User: The target is a pectinesterase inhibitor domain-containing protein from Apioideae, and the binder is a nanobody. Where do they meet?

Target sequence: MASNMYQHLARVWLVMAMIGLFASATEAFGNNRFCKTSDYKQICNLMVKDANNWHDATRNAIQSSIDVAVTLQKMTPTLDKALGRLPGNSKDSTTSTCKETFDNTVDDLKQCLKFLDNNDTASLNIHLSAATSVTDCQDAFQESGAELPPRVAKITEELSKYVSNCLAVSEQT

Starting nanobody: DVQLVESGGGLVQPGGSLRLSCAASESSIVRRVMAWYRQGPGEQRELVAVITPDGRPYYADSVKGRFTISRDNAKNMVYLLMSNLRPEDTAVYYCNRVRRKPWGQGTQVTVSS

A model of the two together, with the target as the first chain:
Amino acid sequence: MASNMYQHLARVWLVMAMIGLFASATEAFGNNRFCKTSDYKQICNLMVKDANNWHDATRNAIQSSIDVAVTLQKMTPTLDKALGRLPGNSKDSTTSTCKETFDNTVDDLKQCLKFLDNNDTASLNIHLSAATSVTDCQDAFQESGAELPPRVAKITEELSKYVSNCLAVSEQT
Amino acid sequence: DVQLVESGGGLVQPGGSLRLSCAASESSIVRRVMAWYRQGPGEQRELVAVITPDGRPYYADSVKGRFTISRDNAKNMVYLLMSNLRPEDTAVYYCNRVRRKPWGQGTQVTVSS
């Protein structure tokens, strides 16, 4: 009677410990419910961090995207060398497009934080959907025949995935 | 350079409908996010509707349920179907790639009795 009770208690302790461990492991891999519809779930889970509510998940995602967009913005001055073979008018047009793209992306994402803070979900969603247009600089280089510097191209592709995740998270209201 | 020409505006009574068209000249817009904006008298230009390259639409709260954005990539066209129009919808409507200049001339929509 007594020895059988000890064995049952040990089994109960083991099962409860395993259940707790599985729950923790699931949370550690970042199966955040706000990333449910993301096409880039691994990135999405890193962006939302430990958020457990919609507002914090959305804010974390937008802030992560701002940080990447600011990195691109700081790289704008390095583009002149990549355009050195173009005629002056084409070089100016491509440079202007890239500067506007990066500046506007940063500004648009910062505006989305304001819409979030004001609980303006409709404005948030439409402006995030507009912000998915982050590739204009890459497209301008392709149209001009010049090669976008590989580091800028890579970070632009990452930013595109980040903004896609912002929209996926914001739509999980 | 892509030229975008807006058309289809006019004078309409409250509750009426209009279909705006946006024609792209030569360059493909198929991989671009396209948008309709409007600017009313004395107001700032505001984003009204967005359509992604794959056709997903998004709307400002003020027009949701009344306006429909669509695109025909084969024809390089974007449309805005406006239904149940109200006086506050009176504005010049512009079509553009998101965050790109220059703006076209736009098309005037006037909703008045």

Reply: The site is a helical face with a small hydrophobic patch and many acidic side chains. All structures and binding changes here are computed, and none is confirmed by experiment. Numbering runs sequentially along each chain, without an antibody scheme.

The nanobody's framework L47, CDR2 V50 and Y58, and CDR3 V98 cover the patch around target I126 and A130. Its arginines form salt bridges with the target's acids: R32 in CDR1 with D136, D139 and E143, R56 in CDR2 with E171, and R99 in CDR3 with D108. Each variant is compared with the incumbent, the best design so far.

User: What does R32Q/R100K do in the nanobody?

Reply: It is predicted to weaken binding. Neutral Q32 gives up the salt bridges to target D136, D139 and E143 and only grazes T135. In CDR3, K100 gains a salt bridge to target D136, which R100 hardly reaches. That apparently cannot replace the charge lost from CDR1, though neither substitution is tested alone.

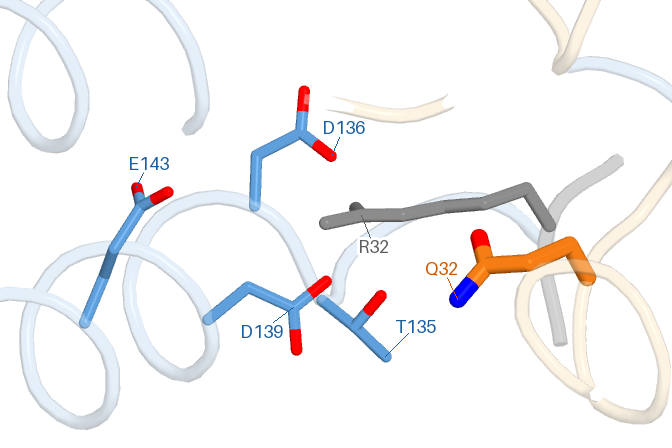
R32Q is shown with the old side chain in gray, the new one in orange, and target T135, D136, D139 and E143 in blue. Here and below, any dashes link polar atoms that lie close in one sampled model; the text counts only contacts that most of the models share.

User: What about Y58R/K101R?

Reply: This variant is predicted to weaken binding greatly. In the incumbent, Y58 lies against target I126, S129 and L167 and hydrogen-bonds to E171, while K101 in CDR3 brushes target E100. The variant cannot be placed reliably on the target, so its contacts offer no explanation.

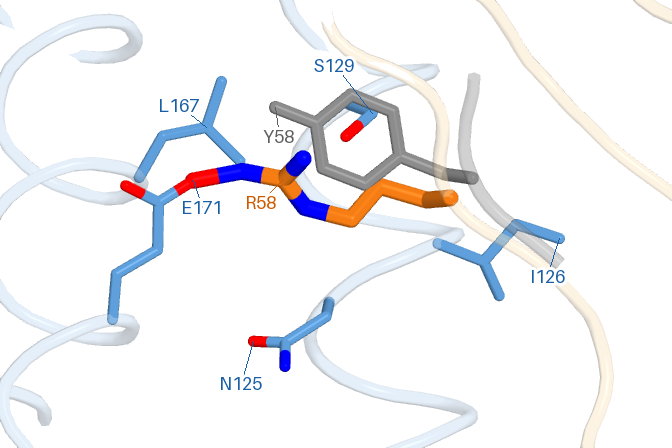
Y58R is shown with target N125, I126, S129, L167 and E171.

User: And R32Y/Y58H/R99I?

Reply: Predicted binding is much weaker. Y32 replaces the arginine's salt bridges with a hydrogen bond to target D139. I99 still touches target N104 but loses the D108 salt bridge and the hydrogen bonds to the backbone of A130 and S133. H58 largely preserves the tyrosine's contacts. The lost arginines are therefore the likelier cause, even though binder R97 picks up a salt bridge to target D136.

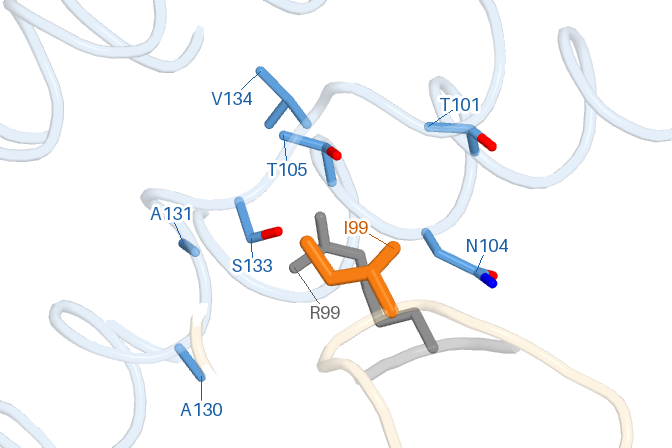
R99I is shown with target residues including N104, A130 and S133.

User: How does V98M fare by itself?

Reply: V98M is predicted to weaken binding sharply. Methionine rests on target A130 as valine does, but binder R99 loses its hydrogen bond to that residue's backbone, and binder V50 leaves target S129. A longer side chain may fit poorly here and displace its neighbors.

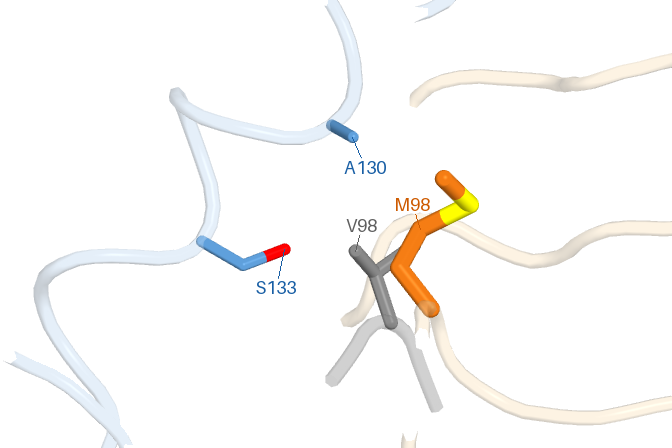
V98M is shown beside target A130 and S133.

User: What happens with R32Y/R56S/Y58R?

Reply: Together they are predicted to weaken binding. S56 loses the salt bridge to target E171, which R58 takes over while lying along N125, I126 and S129. Y32 only skims the target's acidic cluster. Since E171 still has a partner, the loss in CDR1 is a plausible cause.

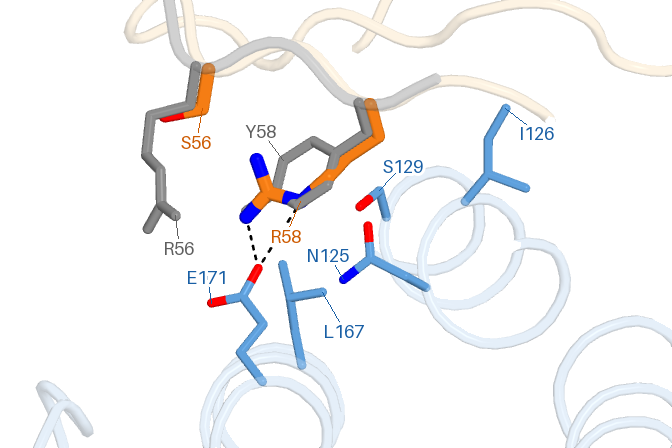
Y58R and R56S are shown with target N125, I126, S129, L167 and E171.

User: What does Y59G do?

Reply: It is predicted to weaken binding severely. This CDR2 position only grazes target A122 and I126 with either residue, so direct contact explains little. Neighboring Y58 does lose its packing on target I126, and glycine's flexibility may unsettle this stretch of the nanobody.

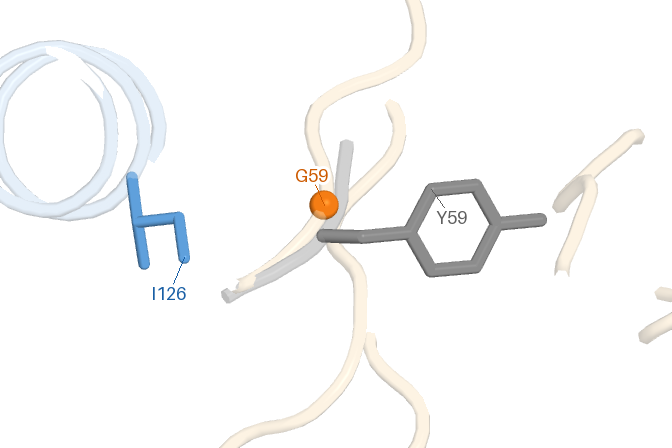
Y59G is shown near target I126.

User: And Y59S/R99G?

Reply: The prediction is much weaker binding, with no dependable model of the complex. Glycine removes the side chain that lies against target N104 and pairs with D108, while serine removes the ring at binder position 59. Their effects cannot be separated.

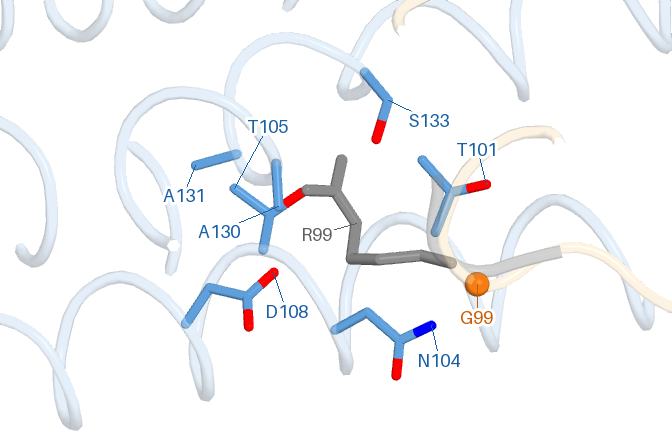
R99G is shown with target residues including N104, D108, A130 and S133.

User: How about R56W?

Reply: This substitution is predicted to weaken binding greatly. Bulky, neutral tryptophan cannot keep the arginine's salt bridge to target E171. Either charge or size could matter, but the variant's placement is too uncertain to tell.

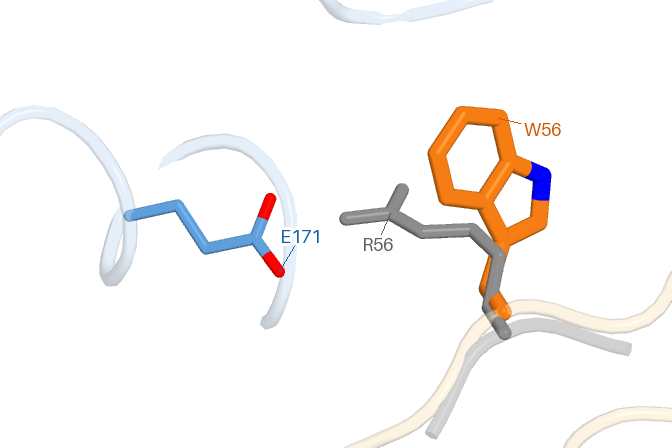
R56W is shown with target E171.

User: What follows from Y59E?

Reply: Y59E is predicted to weaken binding. Glutamate, like tyrosine, makes only glancing contact with target I126, and binder R100 gains a salt bridge to target D136. These contacts do not explain the decline. The starting nanobody remains the incumbent.

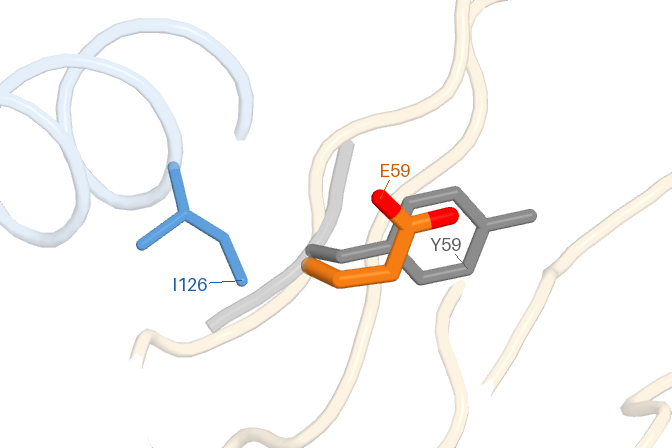
Y59E is shown near target I126.

User: What about V33H/R99H?

Reply: The pair is predicted to strengthen binding and becomes the incumbent. In CDR1, V33 simply rests on target S133, whereas H33 packs against T132, S133 and D136 and hydrogen-bonds to T132 and D136. H99 gives up the salt bridge but hydrogen-bonds to target D108 and S133, and to N104 through its own backbone.

Histidine's compact ring can both donate and accept hydrogen bonds, which seems to suit these polar surfaces, though neither substitution can be credited alone. Nearby, binder R32 shifts from target D139 toward A140, and binder R31 settles against D139.

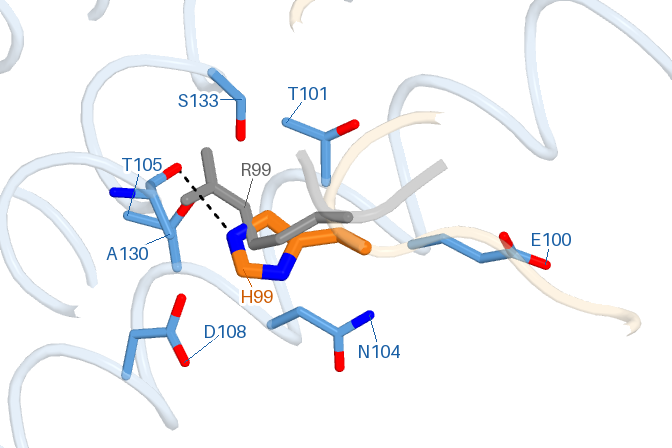
R99H is shown with target residues including N104, D108, A130 and S133.

User: On that incumbent, what does R32Y/Y58Q/R100N do?

Reply: It is predicted to weaken binding markedly. Y32 trades the salt bridge to target E143 for a hydrogen bond. R100, which in this incumbent bonds to target T97 and pairs with E100, becomes an asparagine that scarcely reaches E100. Q58 touches target N125, I126 and S129 but leaves L167. Binder R31 also loses its salt bridge to target D139, so reduced charge pairing is a likely contributor.

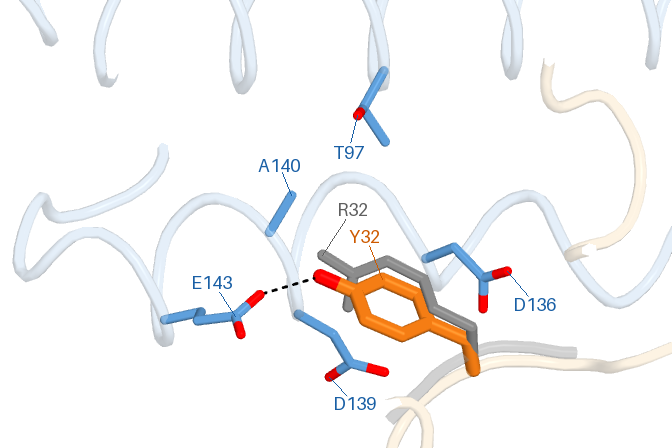
R32Y is shown with target residues including D136, D139, A140 and E143.

User: And Y59W/H99S?

Reply: Binding is predicted to weaken substantially. W59 stays at the margin of target I126, like the tyrosine. S99 keeps the backbone hydrogen bond to target N104 but loses the histidine's packing and its bonds to D108 and S133. Binder R100 also loses its bonds to target T97 and E100. Serine may be too small to hold CDR3 in place, although W59 could contribute.

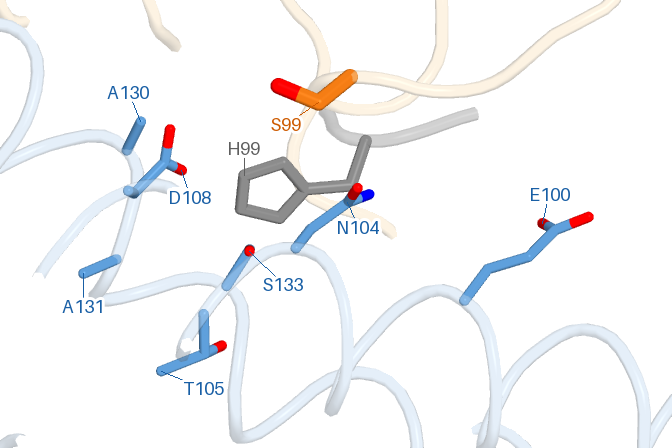
H99S is shown with target residues including N104, D108, A130 and S133.

User: How does S28T/Y58P/Y59R fare?

Reply: This variant is predicted to strengthen binding, and all its substitutions carry forward. Where Y59 hardly meets the target, R59 forms salt bridges with D39 and E171, hydrogen-bonds to T37 and lies against L167. P58 keeps the contact with target S129 but gives up L167. Position 28 in CDR1 has no lasting contact before or after.

The long, positive side chain reaching new partners is the most visible explanation. However, proline may help orient it, and no variant isolates either.

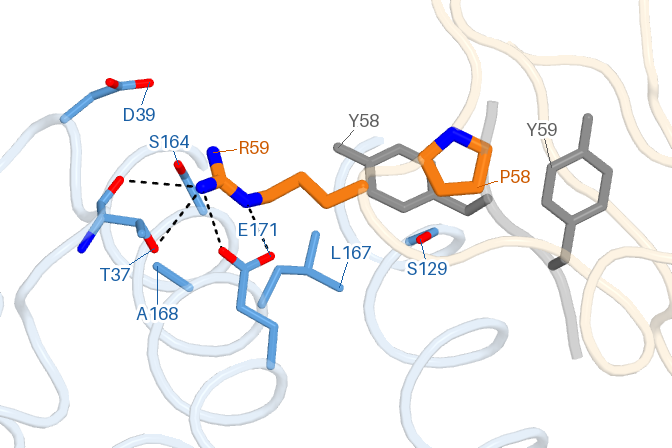
Y59R and Y58P are shown with target residues including T37, D39, S129, L167 and E171, with the old binder laid onto the new pose.

User: What does P57T do from there?

Reply: P57T is predicted to strengthen binding and joins the incumbent. Neither residue at this CDR2 position holds a contact with the target, so the effect is presumably indirect, perhaps through a freer backbone beside P58. Binder V50 moves from target S129 and A130 to I126, framework D61 regains target A122, and binder R100 adds packing on target T101. Binder R59 loses its hydrogen bond to the backbone of target T37.

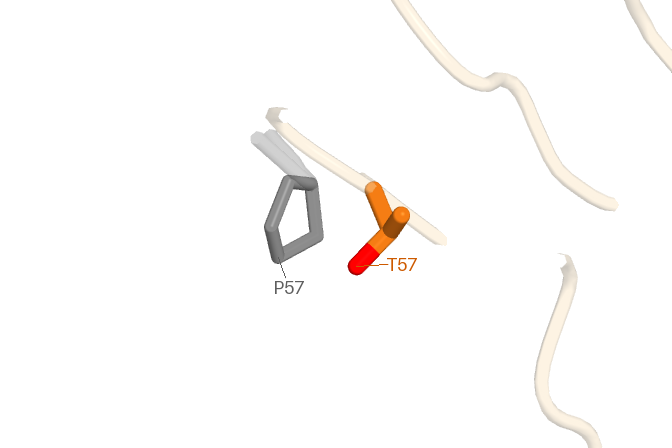
P57T is shown with no target residue close enough to be drawn.

User: What about V50I/V98Y/R100L?

Reply: Much weaker binding is predicted. I50 adds contact with target A130, and Y98 adds a hydrogen bond to target D108 while leaving S133. Nonpolar L100 still touches target E100 but loses that salt bridge and the hydrogen bonds to S96 and T97. Binder R31 also loses target D139. The missing polar contacts, extra bulk at binder position 98, or both may outweigh the gains.

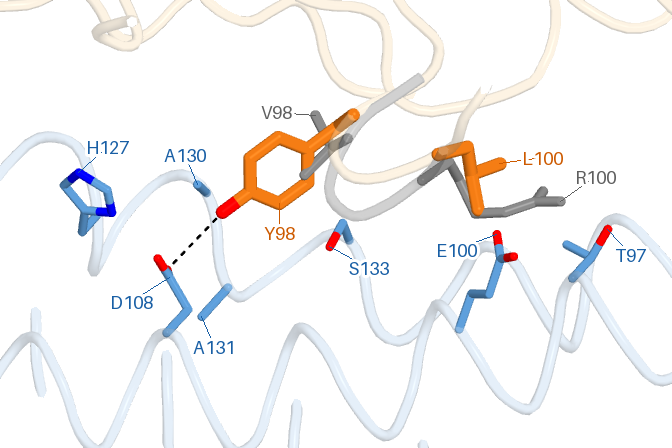
R100L and V98Y are shown with target residues including T97, E100, D108, A130 and S133.

User: And R32I/P53F/V98F?

Reply: These are predicted to weaken binding greatly, and no trustworthy pose emerges. Isoleucine removes the charge that pairs with target E143. Phenylalanines replace P53 in CDR2, at the edge of target D136 and D139, and V98, which sits on target A130 and S133. Greasy bulk beside acids and crowding in CDR3 are possible reasons, but remain guesses.

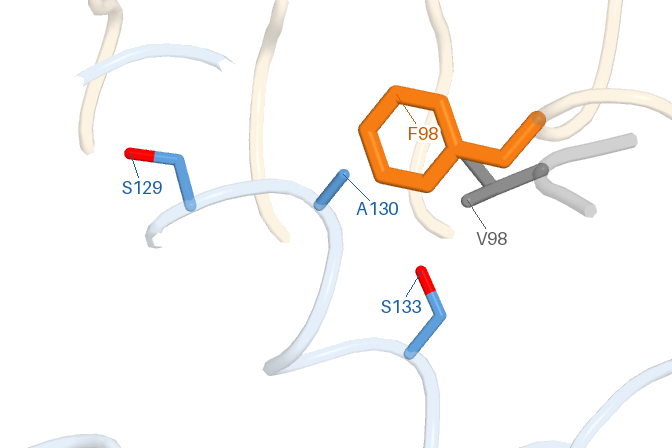
V98F is shown with target S129, A130 and S133.

User: Which design is best overall?

Reply: It is the incumbent carrying S28T/V33H/P57T/Y58P/Y59R/R99H. It is predicted to bind far more strongly than the starting nanobody, and its interface is modelled with confidence.

Final sequence: DVQLVESGGGLVQPGGSLRLSCAASESTIVRRHMAWYRQGPGEQRELVAVITPDGRTPRADSVKGRFTISRDNAKNMVYLLMSNLRPEDTAVYYCNRVHRKPWGQGTQVTVSS

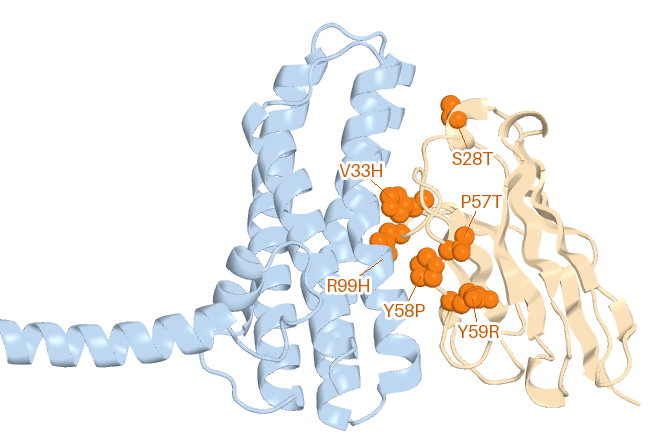
The whole final complex is shown with the target in pale blue, the binder in pale orange, and side chains that differ from the start as orange spheres.

User: What does this target want from a binder?

Reply: The predictions favor positive side chains facing its acids: binder R31 at target D139, R32 at E143, and R100 at E100. They favor histidines at binder positions 33 and 99, tested as a pair, which combine packing with hydrogen bonds around target T132 and D136, and T105, D108 and S133, respectively. Modest hydrophobic side chains, binder L47, V50 and V98, cover target I126, H127 and A130.

In CDR2, they favor T57, P58 and R59. The arginine reaches target D39 and E171 when introduced, although it is not among the final model's firm contacts.

They disfavor enlarging binder V98, putting tryptophan at 56, or putting glycine or glutamate at 59. Variants that replace R32 or R100, or put glycine, serine or isoleucine at 99, also have weaker predicted binding, though always alongside other substitutions.